The target is the UPF0102 protein A3J67_02570, from the unclassified Parcubacteria group: MISDRITIGKIGENLAAEYLKKERYAILDRNFKTKIGELDIIAKDRKNVLVFIEVKTLAVPEKNFKTEQRIFPEDHLSPSKLKKLLRLAELYCALHGDKISSDAERRIDLVAIDLDLASGKTHIRHLENIMP

The starting design is a minibinder of 93 residues: LSKVSKDGKATPKEQIEIIEAVKRFKEVFTNPKSTDQEKLDAITDLYLYADADLLQMLLRDLLKEHQDYAKKNGLDDEMTRKAINAMKYMLGQ

Predicted complex (target, then binder):
């Protein structure tokens, strides 16, 4: 169902935001949408590095969270998606040039979430610096 | 990351698109009924051509016109500021 997929994505994004707050990230923005795409979460880590977080959520039964041979959320990141994230990150910095210098340290991360719809249990993986 | 080739030369089609993007930016930012999304889209359209020599030539005047319009009309909202930031960024490339 389209509504179920949207709901799972929103649950995943909220879980990622709470995870990042517990990891002492400062959330700056969420759901930055443009005609060329969107950034899910923009934050600063403990070292004040600007981090653009892509969130991927899959519905996975808890018994399968650790199965090595399944498809993981991060396996769906294509080179074209990564290039789009870089373009969006640069645009974000351009729009905030009074607060973010053009040479500021920045990275793109993935927060990958397995969600068991029956139990509500989750497994979160945080992959830092997913750009080549 | 720009739509334009690495030598900065826009094709005739791209030149038309650049001129229309500048025209759209002026229309959107001088219309009090424009939404924040329309303003962001107008900025994004310029950004897509940031490497083009033609846009670089037009941006200096566009930035000044935008700043003058904002000052004359007392505009200090977020999208007006973001447009200034983005154009300054594009000019620094």
């Amino acid at each position: 169902m389209i509504s179920d997929r949207i709901t799972i994505g929103k649950i995943g994004e909220n879980l990622a935001a709470e995870y990042l707050k517990k990891e002492r990230y400062a959330i700056l923005d969420r759901n930055f949408k443009t005609k060329i795409g969107e950034l899910d979460i923009i934050a600063k880590d403990r070292k004040n590095v600007l981090v653009f977080i892509e969130v991927k959520t899959l519905a996975v039964p808890e018994k399968n969270f650790k199965t090595e041979q399944r498809i993981f959320p991060e396996d769906h990141l294509s080179p074209s998606k990564l290039k789009k994230l870089l373009r969006l990150a640069e645009l974000y910095c351009a729009l905030h040039g009074d607060k973010i210098s053009s040479d500021a340290e920045r990275r793109i991360d993935l927060v990958a979430i397995d969600l068991d719809l029956a139990s509500g249990k989750t497994h979160i993986r945080h992959l830092e610096n997913i750009m080549p | 990351l720009s739509k334009v080739s690495k030598d900065g030369k826009a094709t005739p089609k791209e030149q038309i698109e650049i001129i229309e993007a500048v025209k759209r930016f002026k229309e959107v930012f001088t219309n009090p009924k424009s939404t924040d999304q329309e303003k962001l889209d107008a900025i994004t359209d310029l950004y897509l051509y940031a490497d083009a020599d033609l846009l670089q030539m037009l941006l200096r005047d566009l930035l000044k016109e935008h700043q003058d319009y904002a000052k004359k009309n007392g505009l200090d909202d977020e999208m007006t500021r973001k447009a200034i930031n983005a154009m300054k960024y594009m000019l620094g490339q």

The site has two parts. A target helix and the loop after it offer hydrophobic L91, A94 and L95 among polar R87, E90, H96 and D98, while a strand and loop present K33, T34, K35 and I36. The binder meets them mainly with its second and fourth helices. All structures and outcomes here are computed, with each mutant judged by an interface score and none measured in an experiment.

## Mutant 1: K82G and Y89M

What happens when the binder's fourth helix takes two swaps, K82G and Y89M?

Result: The mutant scores below the starting design and is dropped. Binder K82 rests against target L95 and H96, whereas glycine only grazes the surface. M89 keeps the tyrosine's contact with target A94 but loses S102 and the hydrogen bond to E90. Binder L40 and N85 also stop packing against L95. Poorer coverage of that leucine may explain the loss, though neither swap can be blamed alone.

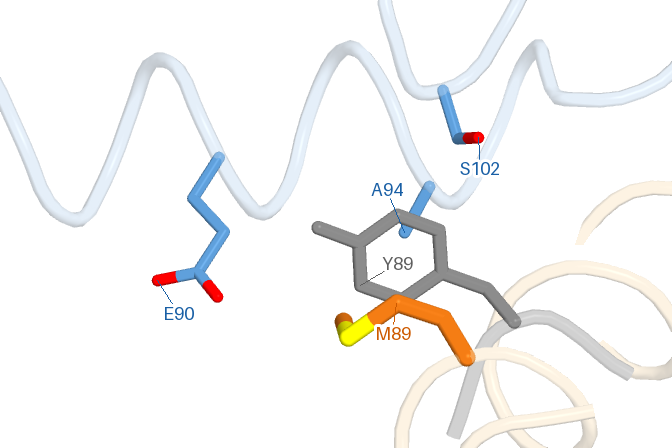
Y89M beside target E90, A94 and S102, with the old side chain in gray, the new one in orange and target residues in blue. Each close-up shows one of several predicted models, with close polar atoms joined by dashes; the text follows the consensus of the predictions, so the two can differ.

## Mutant 2: Q93L

Does Q93L, at the binder's C-terminus, make a difference?

Result: The score is about the same, and Q93 stays. Glutamine forms a hydrogen bond with target E90, while leucine finds no lasting partner. A bond from a presumably mobile chain end seems to be worth little.

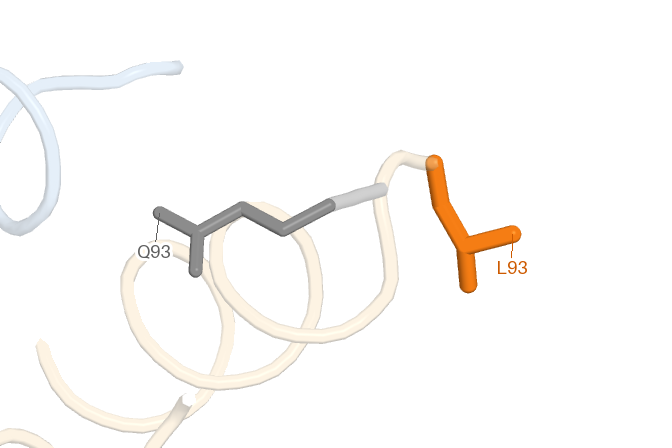
Q93L, with the old binder laid onto the new pose and no target residue near enough to draw.

## Mutant 3: N85D and Y89F

How does the fourth helix respond to N85D together with Y89F?

Result: The calculation strongly disfavors the pair and cannot place the binder reliably. In the starting design, binder N85 donates a hydrogen bond to the backbone of target L95 and also bonds to D98. Aspartate lacks that donor and would bring a negative charge close to D98, while phenylalanine lacks the hydroxyl that reaches target E90. Either change could contribute, and neither is kept.

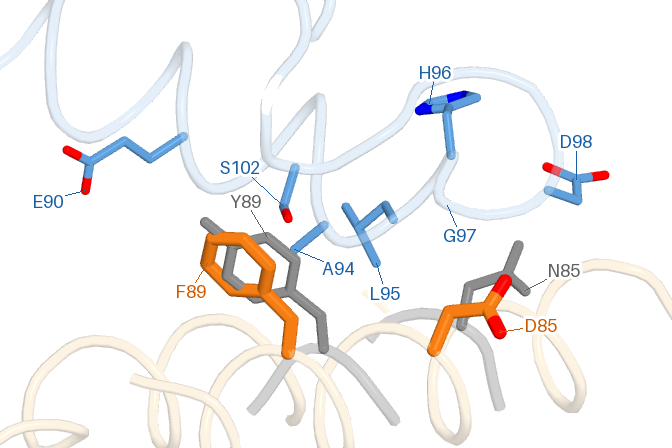
N85D and Y89F with target E90, A94 through D98, and S102.

## Mutant 4: Q37V and Y89M

What if Y89M comes with Q37V, in the second helix?

Result: This mutant scores about level with the starting design, which stays. Valine gives up only a faint contact with target K33 and T34. M89 loses the bond to target E90 but here lies against both A94 and S102, suggesting that the bond is dispensable in some settings.

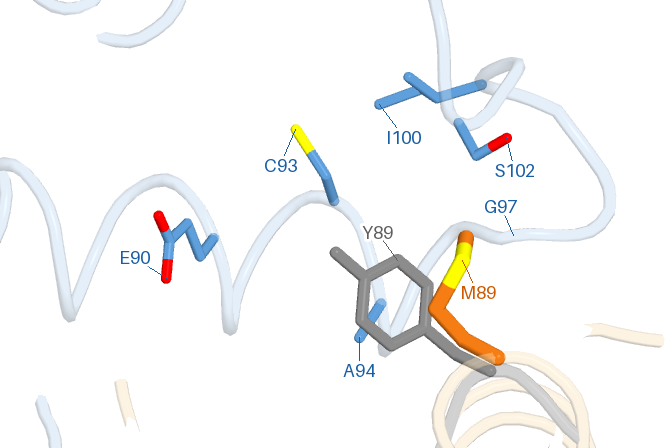
Y89M among target E90, C93, A94, G97, I100 and S102.

## Mutant 5: T44K

What does T44K do in the middle of the second helix?

Result: It is far inferior by the score and is discarded. Binder T44 sits against target K35 and I36; with lysine there, no dependable bound arrangement emerges. A long, positive side chain probably crowds this spot and repels K35.

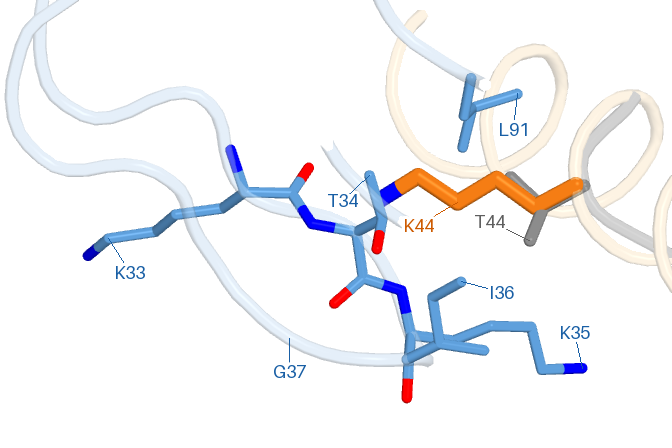
T44K laid onto the earlier design's pose, near target K35, I36 and L91.

## Mutant 6: D45Y

One position along, how does D45Y fare?

Result: The calculation disfavors it, so D45 remains. The aspartate forms a salt bridge with target K35, whereas tyrosine makes no stable contact, and binder T44 loses touch with K35 too. Charge pairing appears more useful here than aromatic surface.

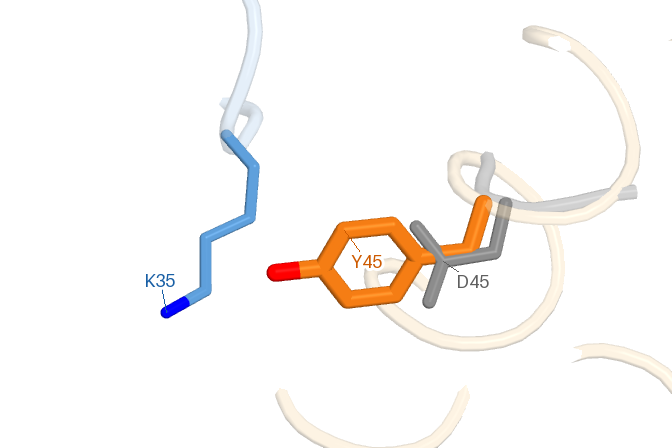
D45Y beside target K35.

## Mutant 7: T44V and K82Q

What comes of a swap in each contacting helix, T44V and K82Q?

Result: The mutant scores above the starting design and becomes the best design so far. Valine keeps threonine's branched shape and its contacts with target K35 and I36, but trades a hydroxyl for a methyl, which may suit the hydrophobic isoleucine. Q82 stays against target L95 and adds a hydrogen bond to H96. Both are plausible gains, and their shares cannot be separated.

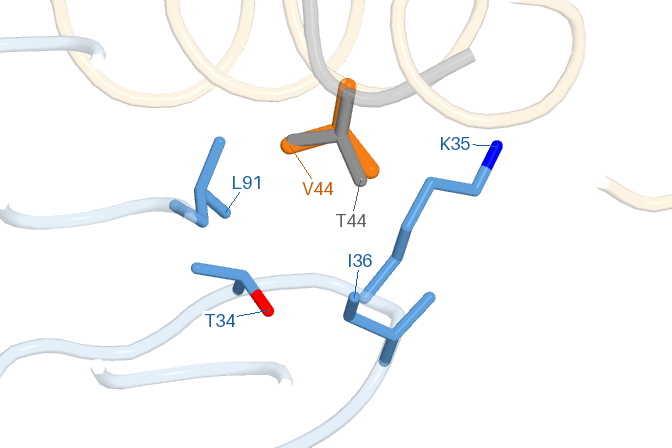
T44V with target T34, K35, I36 and L91.

## Mutant 8: L48R

With V44 and Q82 in place, what is the effect of L48R, late in the second helix?

Result: It scores far below the best design so far, and L48 is retained. The leucine only brushes target I36, yet arginine leaves the binder's placement uncertain. So small a contact does not explain the drop; the added charge may be unwelcome at a site bearing target K35 and R87.

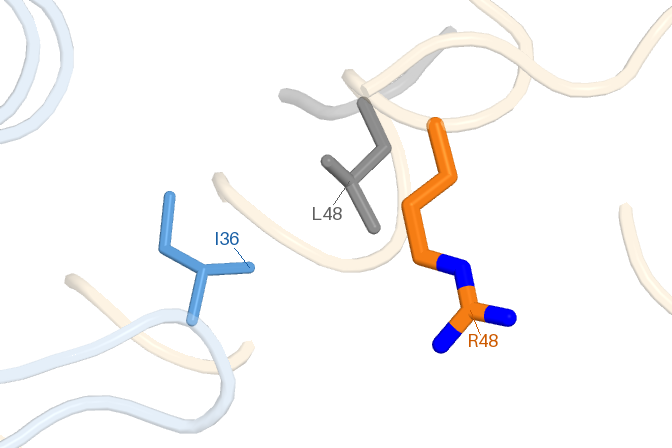
L48R beside target I36.

## Mutant 9: Y47F

What happens when Y47F removes a hydroxyl from the second helix?

Result: The swap is favored by the calculation and carried forward. In the preceding design, binder Y47 lies against target L91 and no longer makes its original hydrogen bond to E90. Phenylalanine packs against both residues. The ring probably settles more easily without a hydroxyl that has no partner on the target.

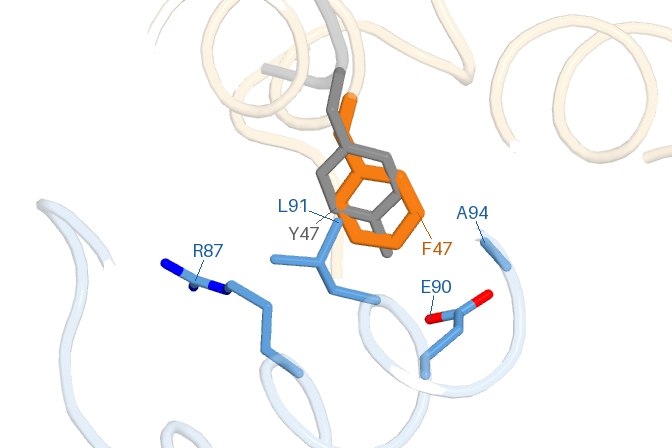
Y47F with target R87, E90, L91 and A94.

## Mutant 10: Y89L

And how does the fourth helix take Y89L on its own?

Result: This mutant is inferior by the score, so Y89 stays. Leucine still touches target A94 but loses both the packing and the hydrogen bond with E90. Methionine is tolerated without that bond in mutant 4, where it extends to S102, so reach across this patch may matter as well as the hydroxyl.

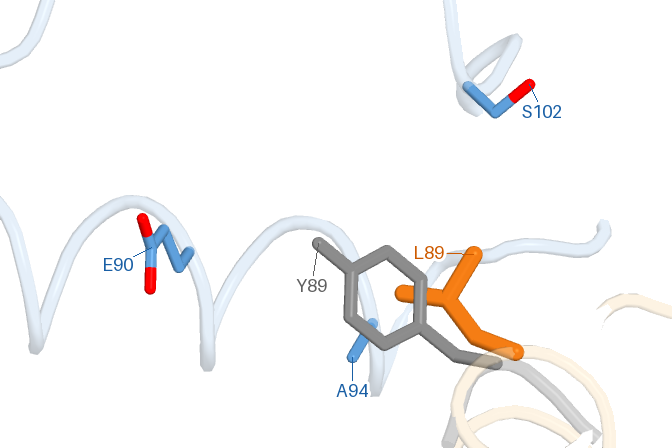
Y89L with target E90, A94 and S102.

## Mutant 11: L1D and Q37R

What follows from two new charges, L1D at the N-terminus and Q37R in the second helix?

Result: The pair is superior by the score, and both swaps join the best design so far. D1 gives up leucine's contact with target R87. Where Q37 only skims target K33 and T34, the longer arginine forms a hydrogen bond to the K33 backbone. That may secure the edge of the interface, though this mutant alone cannot assign the credit.

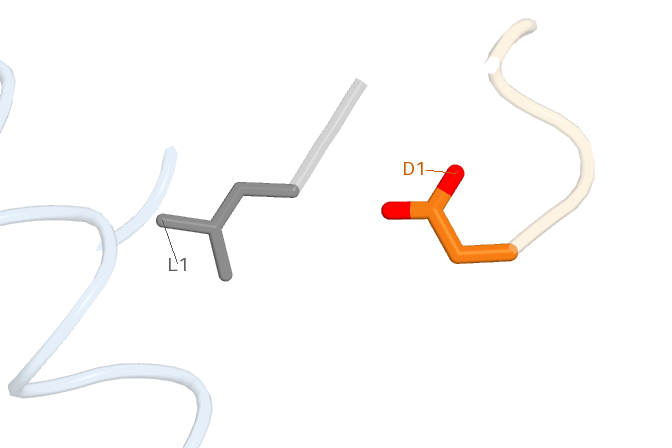
L1D, with the old binder laid onto the new pose and no target residue close enough to show.

## Mutant 12: F47N

How does a small amide, F47N, compare with the ring?

Result: It is heavily disfavored, and F47 stays. The phenylalanine spans target R87, E90 and L91, while the asparagine mutant yields no trustworthy model of the complex. A short polar side chain presumably cannot cover L91 and the carbon stems of its charged neighbors.

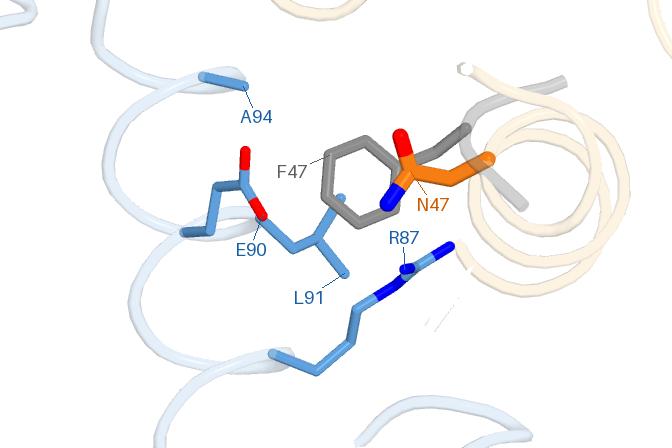
F47N laid onto the earlier design's pose, with target R87, E90, L91 and A94.

## Mutant 13: D41G and E78D

What about D41G in the second helix with E78D in the fourth?

Result: The mutant falls far below the best design so far and is set aside. Beforehand, binder D41 leans on target K35 and E78 scarcely reaches H96; afterward, the binder's position is unresolved. Glycine removes an acid near K35 and may loosen the helix, but a contribution from E78D cannot be excluded.

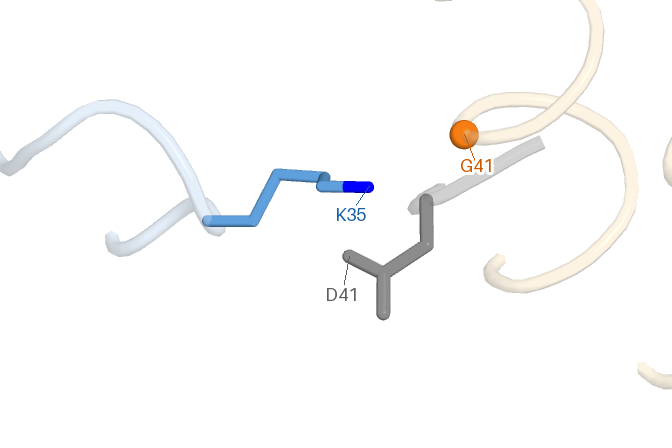
D41G laid onto the earlier design's pose, beside target K35.

## Mutant 14: D1L and A50K

Do two swaps in the binder's loops, D1L and A50K, move the score?

Result: It is essentially unchanged, and neither swap is adopted. Neither old residue holds a steady contact, whereas L1 meets target L86 and R87, and K50 forms a salt bridge with E90. Binder F47 loses its contact with R87, which may offset those additions.

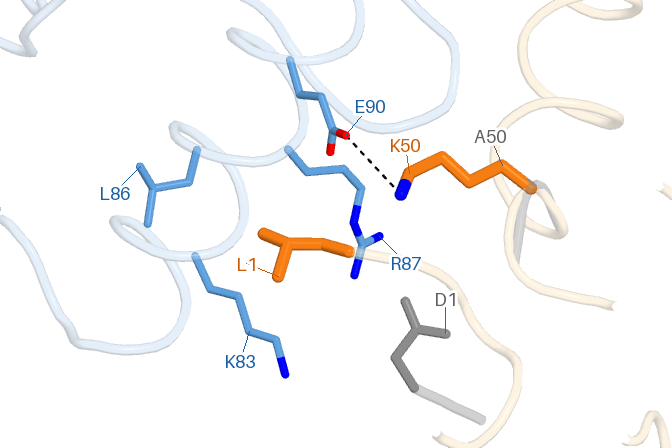
D1L and A50K, with the old binder laid onto the new pose, near target K83, L86, R87 and E90.

## Mutant 15: L48Y and N85H

What happens when each contacting helix receives a ring, through L48Y and N85H?

Result: The combination is far inferior by the score and is not kept. Y48 exchanges leucine's contact with target I36 for a hydrogen bond from its own backbone to R87. H85 still touches target G97 and D98 but loses asparagine's bonds to L95 and D98. Binder L40 also leaves L95, and V44 leaves L91. The larger residues seem to unsettle the fit, with the blame undivided.

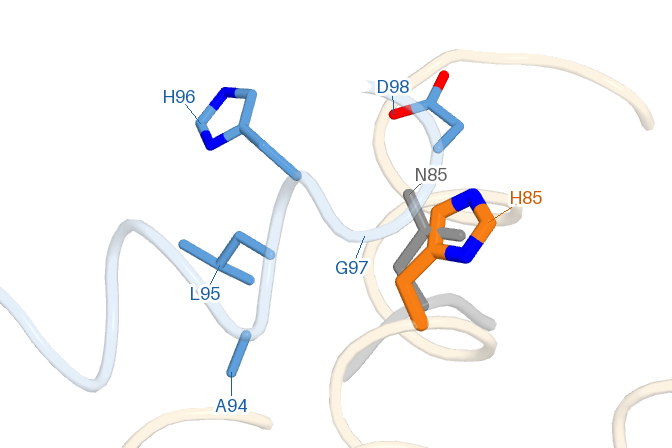
N85H with target A94, L95, H96, G97 and D98.

## Mutant 16: F47L and Q82F

Suppose one position loses a ring and another gains one: how do F47L and Q82F fare?

Result: The calculation disfavors them by a wide margin, and both are dropped. L47 makes only glancing contact with target L91 and L95. F82 lies against L95 and H96 but lacks glutamine's hydrogen bond. Binder L40 and I43 lose target L95, and V44 loses I36, suggesting that the second helix sits less snugly after the two swaps.

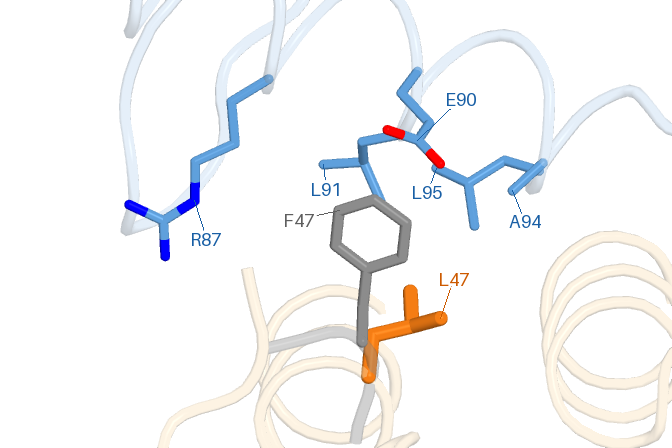
F47L with target R87, E90, L91, A94 and L95.

## Mutant 17: F47K and Q82L

At the same positions, what do F47K and Q82L give?

Result: They score far below the best design so far, which stands. No reliable complex is predicted, so the new contacts are unknown. Lysine would put a charge where the ring covers target L91, and leucine cannot form a hydrogen bond with H96. The outcome echoes F47N, although both swaps may count here.

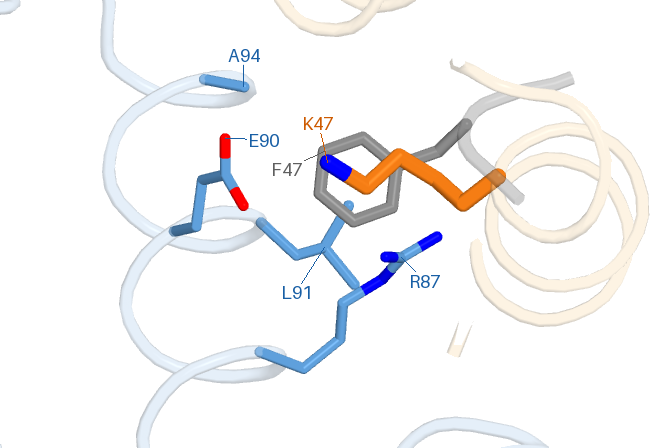
F47K laid onto the earlier design's pose, with target R87, E90, L91 and A94.

## Mutant 18: A50K

What does A50K do by itself?

Result: It scores on a par with the best design so far, and A50 stays. Lysine again gains a salt bridge to target E90 while binder F47 loses R87, apparently an even trade. The outcome is alike with D1 here and L1 in mutant 14, so position 1 seems to matter little, which points to Q37R as the likelier source of the gain in mutant 11.

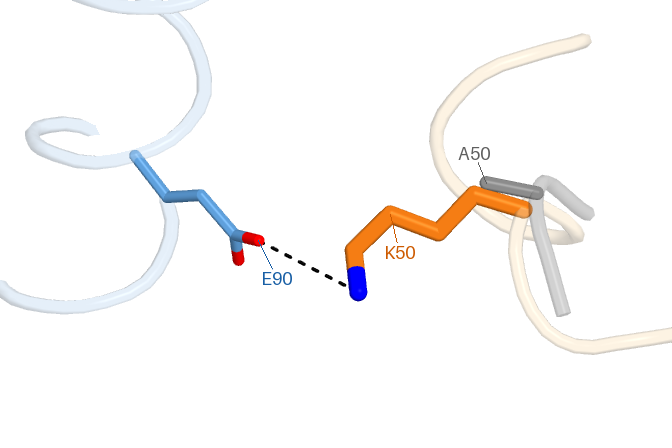
A50K beside target E90.

## The final design

The best design overall carries L1D, Q37R, T44V, Y47F and K82Q. It scores far above the start, and its interface is predicted with confidence.

Its sequence is: DSKVSKDGKATPKEQIEIIEAVKRFKEVFTNPKSTDREKLDAIVDLFLYADADLLQMLLRDLLKEHQDYAKKNGLDDEMTRQAINAMKYMLGQ

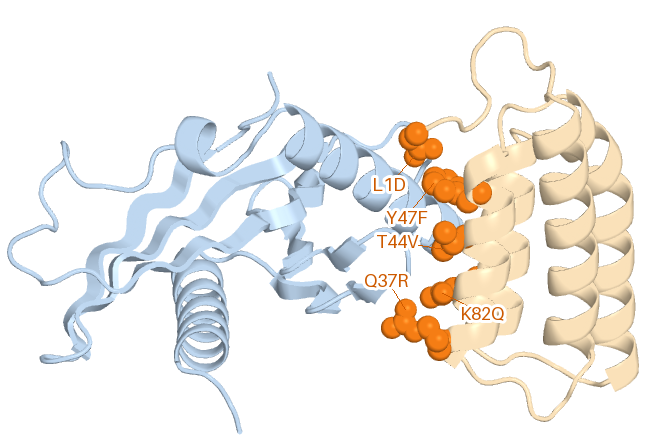
The whole final complex, with the target in pale blue, the binder in pale orange and side chains that differ from the start as orange spheres.

## What does this target want from a binder?

The predictions favor a closely fitted hydrophobic face on the binder's second helix. The clearest preference is for phenylalanine at 47, lying across target R87, E90 and L91. Beside it, compact V44 meets target K35, I36 and L91, while L40 and I43 cover L95, and L48 touches I36.

Around that face, the favored design has well-placed polar groups. Acidic D41 and D45 flank target K35, with D45 making the salt bridge, and R37 reaches the backbone of K33. On the fourth helix, the amide of Q82 bonds to target H96, and that of N85 to D98 and the L95 backbone. Y89 stretches over A94 toward S102 and bonds to E90.

The calculations argue against long positive side chains at binder positions 44 and 48, a small polar one at 47, tyrosine at 45 and leucine at 89. Losing D41 or the amides at 82 and 85 also looks costly, though that evidence comes only from paired swaps. Extra contacts from the chain ends or the loop at 50 bring little predicted benefit.